# Nanobody side chains at the surface of Spr

The target was Spr, a putative endopeptidase from Cytophagales.

Target sequence: MLFASCSSQRVARTATPQKQATAKAPREAASPKAEKAEKAEVVISTARAYLGTPYRYGGTDRKGIDCSGLLLCSFREADIKLPRTSAEQSSYGKAVSIYELRPGDLVFFSAKKWKGKVSHAGLVTEVRGKDEILFIHSSTSKGVVESNLLSPYYRNIFVKARRPF

Starting nanobody: EVQLVESGGGLVQPGGSLRLSCAASGSVPIANPMAWYRQAPGKGRELVAGIGVFGSADYADSVKGRFTISRDNAKNTLYLQMNSLRPEDTAVYYCAFEGSGYSGGDDYDYWGQGTLVTVSS

Predicted complex (target, then binder):
């Protein structure tokens, strides 16, 4: 049994896939833009590996994970150390307008509409212009799922977005 | 730097109307919720109306139905249309946002200088 976690509990005891050494041509040095796109892909793929994981307050593994724990664990795989709580995470990185959202950005919500304290968080996974912006988060009722920021419910409780990298 | 400048205040008779404007500089205000507050003489500051990034609005009970908050993100401007004004609406009106700074987690409220609204016969 394997447990997905952002801690040292990641156990690489899966014997089925054989690792192979490959000799390839030297890679070109990555541009800063390409490096950021690669980080976004790492963070998003890590978060998506938790899809279906139940919600658990304070959780950080496949048995249960909370909203800020999902982000913490996902960003650690890209060597970015986020704060533990969603409120603290909402002050990390640069402020981002909804018109400039991109995959890898963080979105934050409040239980008391947009005007309350941040109490929920998610990671933008896909942007389809101004009509559909998908984000992955750990929902208390559904566990880790992707949702649309532009749905009436999430629009009503949205507070702000941040760009960690 | 964020700068908020209110305008549109003045003296008006009860039942009159005024439209307040708040011109904001920079991109940070449009990334965040914004609000109008007011402070009457001898009283604490109170929320009048707020508006989220997606345009949903909320109002203090005392102004609901009379005041309308709106924002024009292209002009980076926040508005407050005040109709059916009453003497108890007399106050200095401030625009504000719960903005955020840069990386490093510096969040604080930005405030304008205020614009005086006097409702008097």
């Amino acid at each position: 049994m394997l447990f997905a976690s952002c801690s040292s509990q990641r156990v690489a005891r899966t014997a089925t896939p054989q690792k192979q050494a490959t000799a390839k041509a030297p890679r070109e040095a990555a541009s800063p833009k390409a490096e950021k796109a690669e980080k976004a892909e790492v963070v998003i793929s890590t978060a998506r590996a938790y899809l279906g994981t139940p919600y658990r307050y304070g959780g950080t593994d496949r048995k249960g994970i909370d909203c800020s724990g999902l982000l913490l664990c996902s960003f650690r795989e890209a060597d970015i150390k986020l704060p533990r709580t969603s409120a603290e995470q909402s002050s990390y990185g640069k402020a981002v307008s909804i018109y400039e959202l991109r995959p890898g950005d963080l979105v934050f919500f409040s239980a008391k509409k947009w005007k309350g304290k941040v109490s929920h968080a998610g990671l933008v996974t896909e942007v389809r212009g101004k009509d559909e912006i998908l984000f992955i988060h750990s929902s208390t009722s559904k566990g880790v799922v992707e949702s649309n920021l532009l749905s009436p419910y999430y629009r009503n409780i949205f507070v702000k977005a941040r760009r960690p990298f | 730097e964020v700068q908020l400048v209110e305008s549109g205040g003045g003296l008006v008779q009860p039942g009159g109307s005024l439209r307040l404007s708040c011109a904001a500089s920079g991109s940070v205000p449009i990334a965040n919720p914004m609000a109008w507050y007011r402070q009457a003489p001898g009283k604490g500051r109170e929320l009048v109306a707020g508006i989220g990034v997606f345009g949903s609005a909320d109002y203090a009970d005392s102004v609901k139905g009379r005041f309308t908050i709106s924002r024009d993100n292209a002009k980076n401007t926040l508005y407050l249309q005040m109709n059916s004004l009453r003497p108890e609406d007399t106050a200095v009106y401030y625009c504000a946002f719960e903005g955020s700074g840069y990386s490093g987690g510096d969040d604080y409220d930005y405030w304008g200088q205020g614009t005086l609204v006097t409702v008097s016969s």

The site on Spr comprised a loop from Lys94 to Glu100, another bearing Lys113 and Trp114, and a stretch from Leu150 to Arg162 that passed through a helix into a strand. Numbering is sequential along each chain and follows no antibody scheme. All structures and outcomes were computed, and none was confirmed by experiment. Each round altered the nanobody and was compared with the baseline, the best design up to then.

## Round 1: Pro33 to Ala and Gly52 to Leu

Carrying Pro33 to Ala in CDR1 and Gly52 to Leu in CDR2, the nanobody was predicted to bind far better than the starting design. Gly52 had only grazed target Trp114, whereas leucine packed against it and Val159, plausibly filling a hydrophobic gap. Ala33 gave up most of the proline's contact with that tryptophan.

The pose shifted, trading some contacts for new ones: binder Pro29 met target Glu100, and binder Ile30 met target Ser97 and Tyr99. Neither change was tested alone, and both were carried forward.

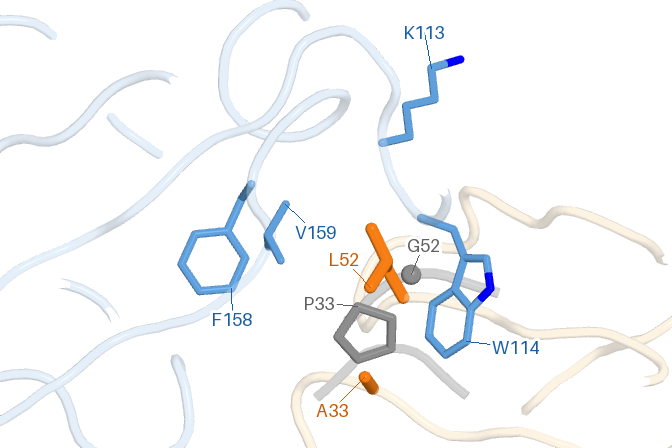
Gly52 to Leu and Pro33 to Ala near target Trp114 and Val159, with old side chains gray, new ones orange and target residues blue. The close-ups each come from a single predicted structure, whose polar contacts are dashed; the text counts only contacts that most of the models share.

## Round 2: Ile30 to Tyr and Gly50 to Leu

For Ile30 to Tyr in CDR1 and Gly50 to Leu in CDR2, binding was expected to fall sharply. Ile30 had rested against target Tyr99 and made a backbone hydrogen bond to Ser97, while Gly50 skimmed target Trp114. The added bulk may have crowded these spots, but no reliable pose emerged to show it.

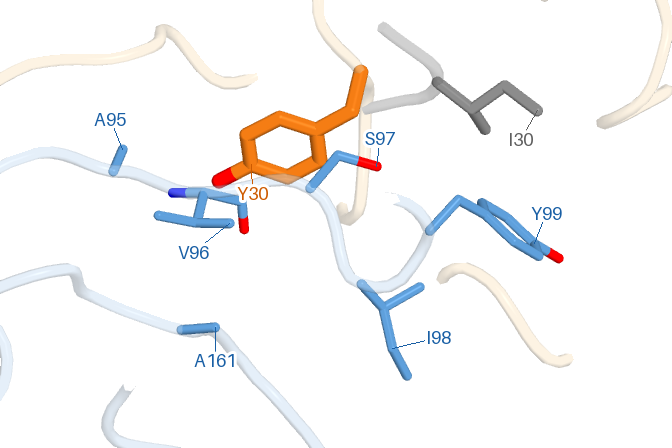
Ile30 to Tyr, laid onto the earlier pose, beside target Ser97 and Tyr99.

## Round 3: Ser56 to Val and Tyr102 to Ser

The variant with Ser56 to Val in CDR2 and Tyr102 to Ser in CDR3 was predicted to gain affinity. Valine kept the serine's contact with target Lys113 and also reached Asn156, perhaps through its larger nonpolar surface. Ser102 lost the tyrosine's packing against target Gly93 and Lys94, which therefore seemed dispensable. Either change could have been responsible, and both entered the baseline.

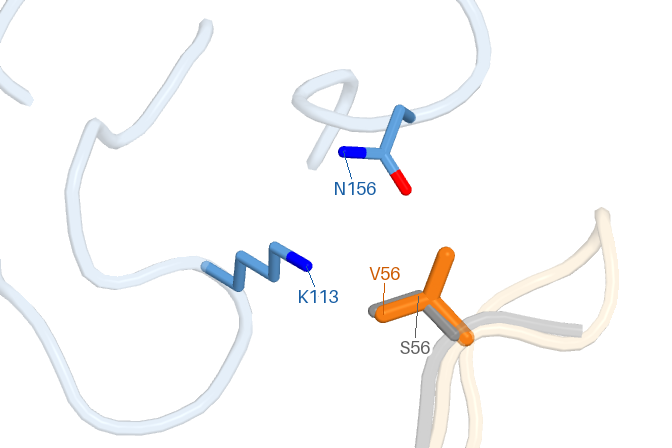
Ser56 to Val with target Lys113 and Asn156.

## Round 4: Pro29 to Tyr and Ser100 to Leu

This round examined Pro29 to Tyr in CDR1 and Ser100 to Leu in CDR3. Modelled binding was greatly diminished. Tyrosine lost the proline's contact with target Glu100, and binder Asn32 let go of target Ser97 and Ile98, so the rigid proline may have been shaping CDR1. Leu100 merely brushed target Ala95.

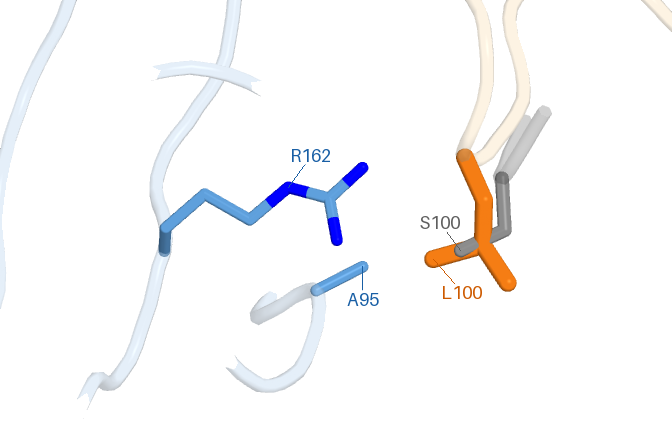
Ser100 to Leu near target Ala95 and Arg162, with the old binder laid onto the new pose.

## Round 5: Ile51 to Arg and Gly105 to Arg

With Ile51 to Arg in CDR2 and Gly105 to Arg in CDR3, the nanobody was predicted to bind far worse than the baseline. Position 51 stayed marginal to target Trp114. Position 105 lost its backbone hydrogen bond to target Arg162, possibly because that bond relied on glycine's flexibility. Extra positive charge may also have suited this basic surface poorly.

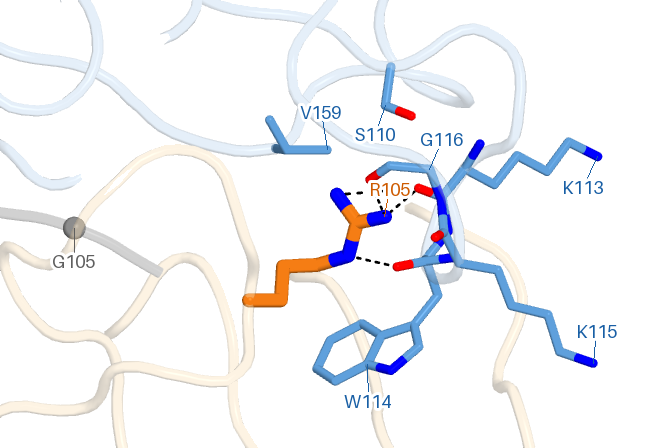
Gly105 to Arg near target Lys113, Trp114 and Lys115, with the old binder laid onto the new pose.

## Round 6: Asn32 to Trp and Tyr59 to Phe

For Asn32 to Trp in CDR1 and Tyr59 to Phe in CDR2, computed binding dropped steeply. Asn32 had hydrogen-bonded to the target backbone at Val96 and Ile98, an arrangement a bulky indole would struggle to copy. Tyr59 had no consistent target contact. That cast suspicion on Trp32, although the variant could not be placed with confidence.

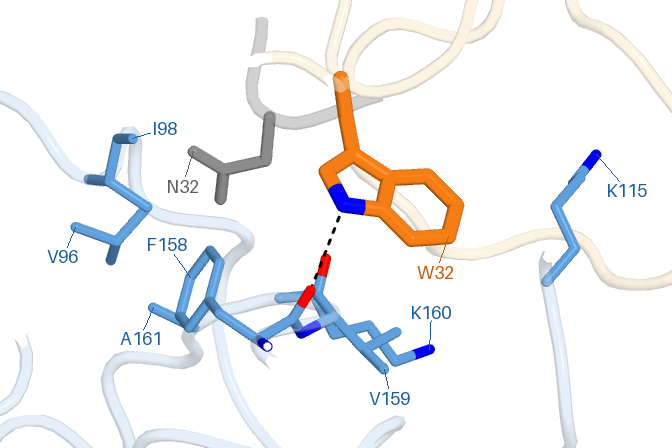
Asn32 to Trp among target Val96, Ile98 and Phe158.

## Round 7: Ile30 to Tyr and Ile51 to Val

The variant with Ile30 to Tyr and Ile51 to Val was expected to lose much of its affinity. Tyr30 lay along target Ala95 to Ser97 without the old backbone hydrogen bond, while Val51 remained peripheral. The pose shifted, and new contacts elsewhere apparently failed to offset those lost by binder Pro29 and Asn32.

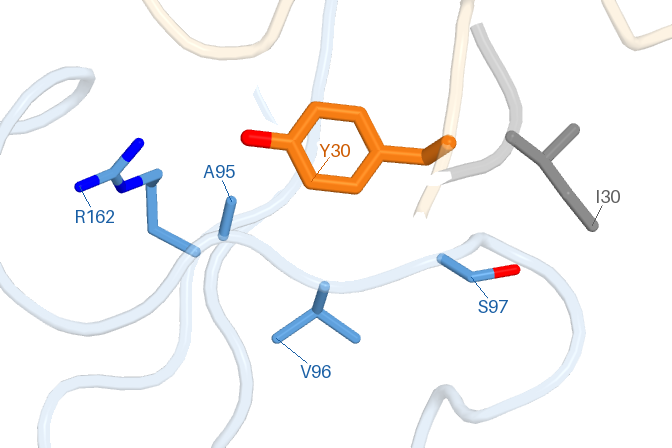
Ile30 to Tyr near target Ala95, Val96 and Ser97, with the old binder laid onto the new pose.

## Round 8: Ala35 to Leu and Tyr108 to Glu

Next came Ala35 to Leu in CDR1 and Tyr108 to Glu in CDR3. Predicted binding was much weaker. Leucine packed against target Trp114 as alanine had, and glutamate lost the tyrosine's faint contact with it. These small differences did not explain so large a drop.

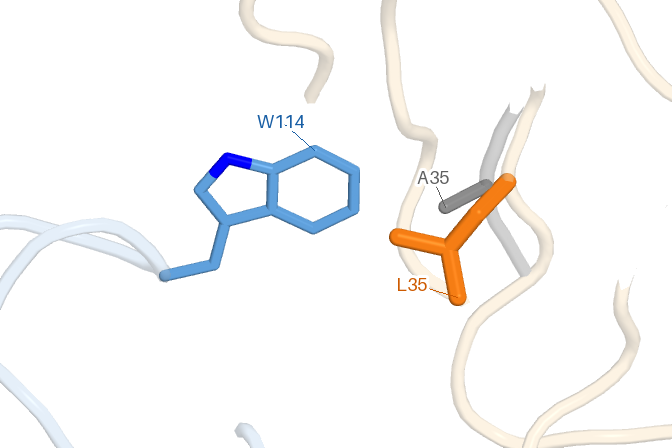
Ala35 to Leu beside target Trp114.

## Round 9: Leu52 to Arg and Asp106 to Tyr

Carrying Leu52 to Arg and the CDR3 change Asp106 to Tyr, the nanobody was modelled as binding far worse. Arg52 stayed against target Trp114 and hydrogen-bonded to the backbone of Asn156, but left Val159. Tyr106 also reached the tryptophan, at the cost of a salt bridge to target Lys160. The lost hydrophobic contact and charge pair probably outweighed the additions.

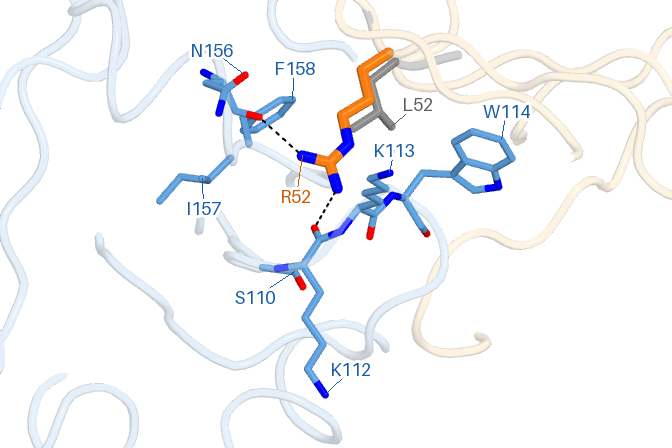
Leu52 to Arg near target Trp114 and Asn156.

## Round 10: Ile30 to Thr and Ile51 to Phe

For Ile30 to Thr and Ile51 to Phe, binding was expected to decline severely. Threonine is branched like isoleucine but smaller and polar, so it may have covered target Tyr99 less well. Phe51 added bulk where there had been little target contact. The pose was too uncertain to check either effect.

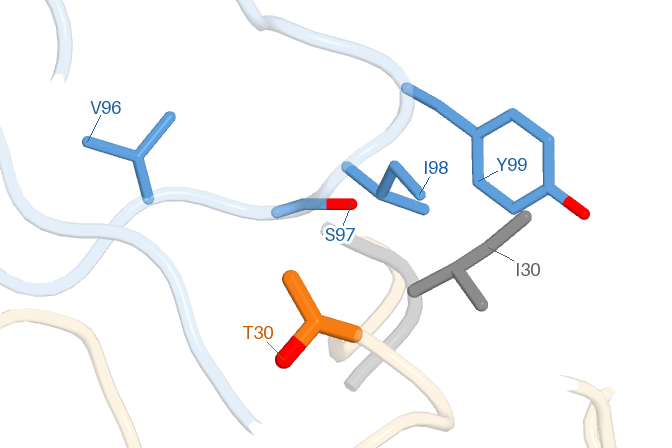
Ile30 to Thr, laid onto the earlier pose, near target Ser97 and Tyr99.

## Round 11: Ile51 to Tyr and Tyr59 to Asn

The variant with Ile51 to Tyr and Tyr59 to Asn suffered a large predicted loss of affinity. It had no dependable pose, and neither original residue had engaged the target much, so contacts offered no explanation. One or both may have supported the CDR2 fold.

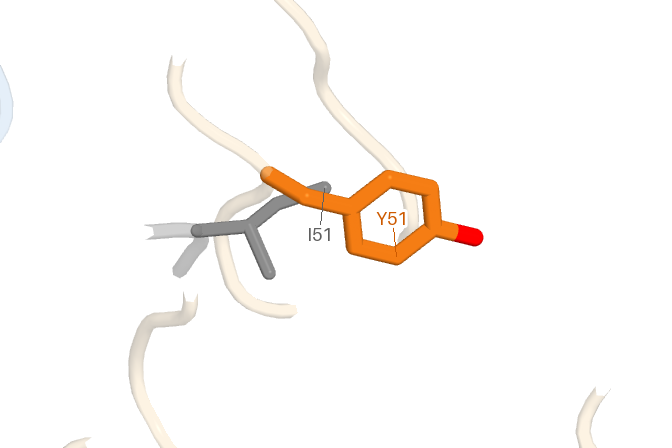
Ile51 to Tyr, with no target residue close enough to draw.

## Round 12: Phe54 to Ile and Ser100 to Arg

Here Phe54 to Ile in CDR2 was examined with Ser100 to Arg. Computed binding was heavily reduced. The phenyl ring had spanned target Ile98, Leu150 and Arg155, a reach isoleucine probably lacked. Arg100 put positive charge where serine had skirted target Lys94. Without a trustworthy pose, both explanations stayed tentative.

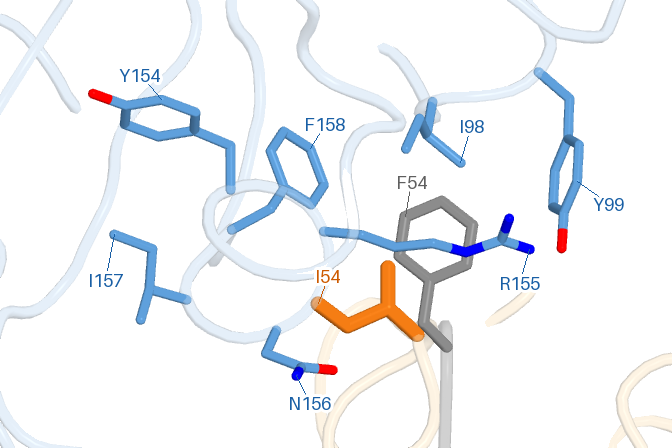
Phe54 to Ile near target Ile98, Arg155 and Phe158.

## Round 13: Val53 to Ile and Ser100 to Gly

With Val53 to Ile in CDR2 and Ser100 to Gly, the nanobody was predicted to bind worse than the baseline. Isoleucine kept valine's packing against target Ile98, Tyr99 and Phe158, and glycine grazed target Lys94 and Ala95 as serine had. The contacts left the decline unexplained.

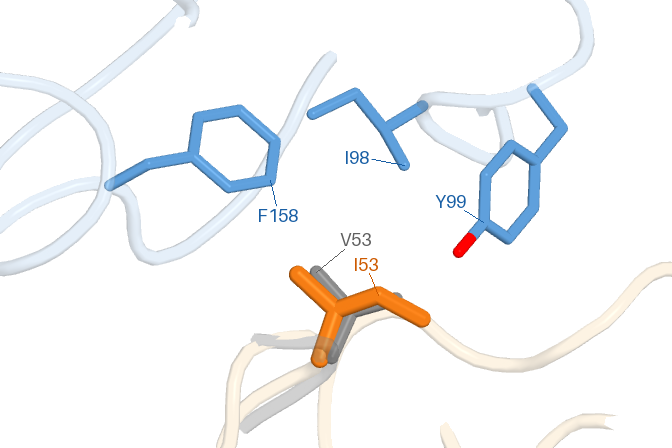
Val53 to Ile with target Ile98, Tyr99 and Phe158.

## Round 14: Ile51 to Val and Val53 to Ala

For Ile51 to Val and Val53 to Ala, expected binding fell a long way. Ala53 lost target Phe158 and scarcely reached Ile98 and Tyr99, suggesting an underfilled hydrophobic patch. Position 51 remained marginal, and a new salt bridge from binder Asp107 to target Lys160 did not compensate.

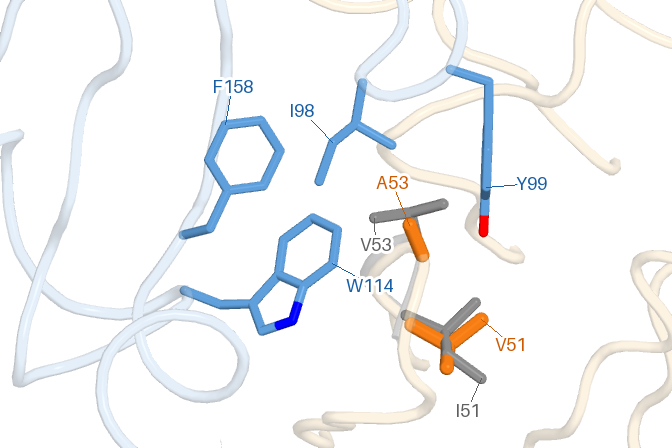
Val53 to Ala and Ile51 to Val with target Ile98, Tyr99, Trp114 and Phe158.

## Round 15: Val53 to Tyr and Gly105 to Gln

The variant with Val53 to Tyr and Gly105 to Gln was predicted to lose a great deal of affinity. Tyr53 hydrogen-bonded to target Tyr99 but left Phe158, and Gln105 lost the backbone bond to target Arg162. The pose shifted and several CDR1 contacts disappeared, perhaps because the ring was too large for valine's place.

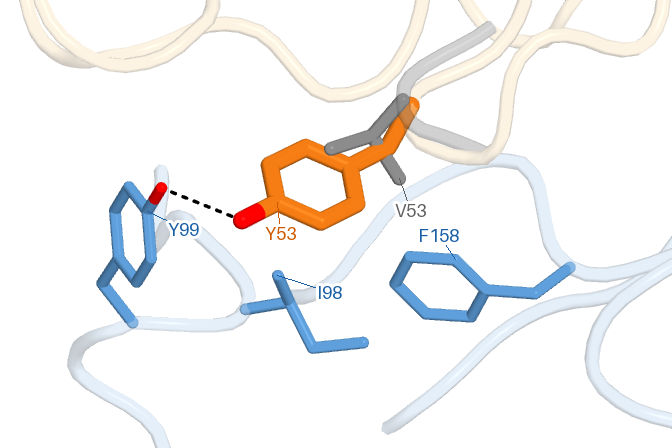
Val53 to Tyr beside target Ile98, Tyr99 and Phe158.

## The resulting design

The best design came from round 3 and carried Pro33 to Ala, Gly52 to Leu, Ser56 to Val and Tyr102 to Ser. It was predicted to bind far better than the start, with moderate confidence in its modelled interface.

Final sequence: EVQLVESGGGLVQPGGSLRLSCAASGSVPIANAMAWYRQAPGKGRELVAGILVFGVADYADSVKGRFTISRDNAKNTLYLQMNSLRPEDTAVYYCAFEGSGSSGGDDYDYWGQGTLVTVSS

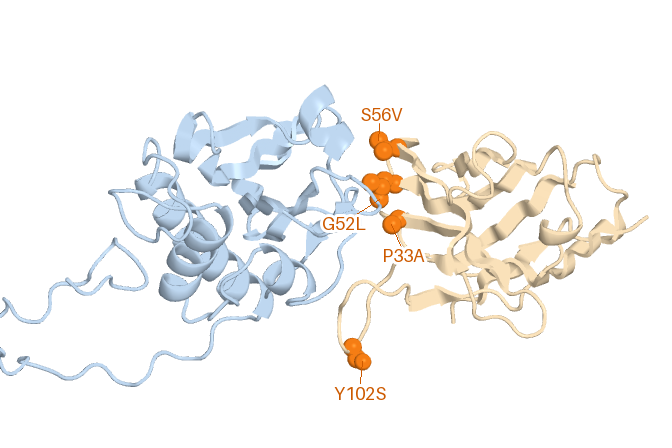
The final complex, with the target pale blue, the binder pale orange and side chains that differ from the start as orange spheres.

## What Spr wanted from a binder

The predictions favored a hydrophobic CDR2 face: Leu52 against target Trp114 and Val159, a valine-sized residue at 53 against target Ile98, Tyr99 and Phe158, aromatic Phe54 across target Ile98, Leu150 and Arg155, and Val56 beside target Lys113 and Asn156. Binder Ala35, Leu47 and Asp58 completed the packing around target Trp114.

In CDR1, they favored Pro29 and aliphatic Ile30 along the target's Ser97 to Glu100 segment, with the small amide of Asn32 bonding to the target backbone. In CDR3, they favored Gly105 for its backbone bond to target Arg162, and acidic Asp106 opposite target Lys160.

They disfavored designs with aromatic bulk at binder positions 29, 30 or 32, a resized residue at 53, a side chain at 105, or added arginines. Every design replacing binder Ile51 also fared poorly, despite its slight contact. Because changes always came in pairs, each of these single-position preferences remained an inference.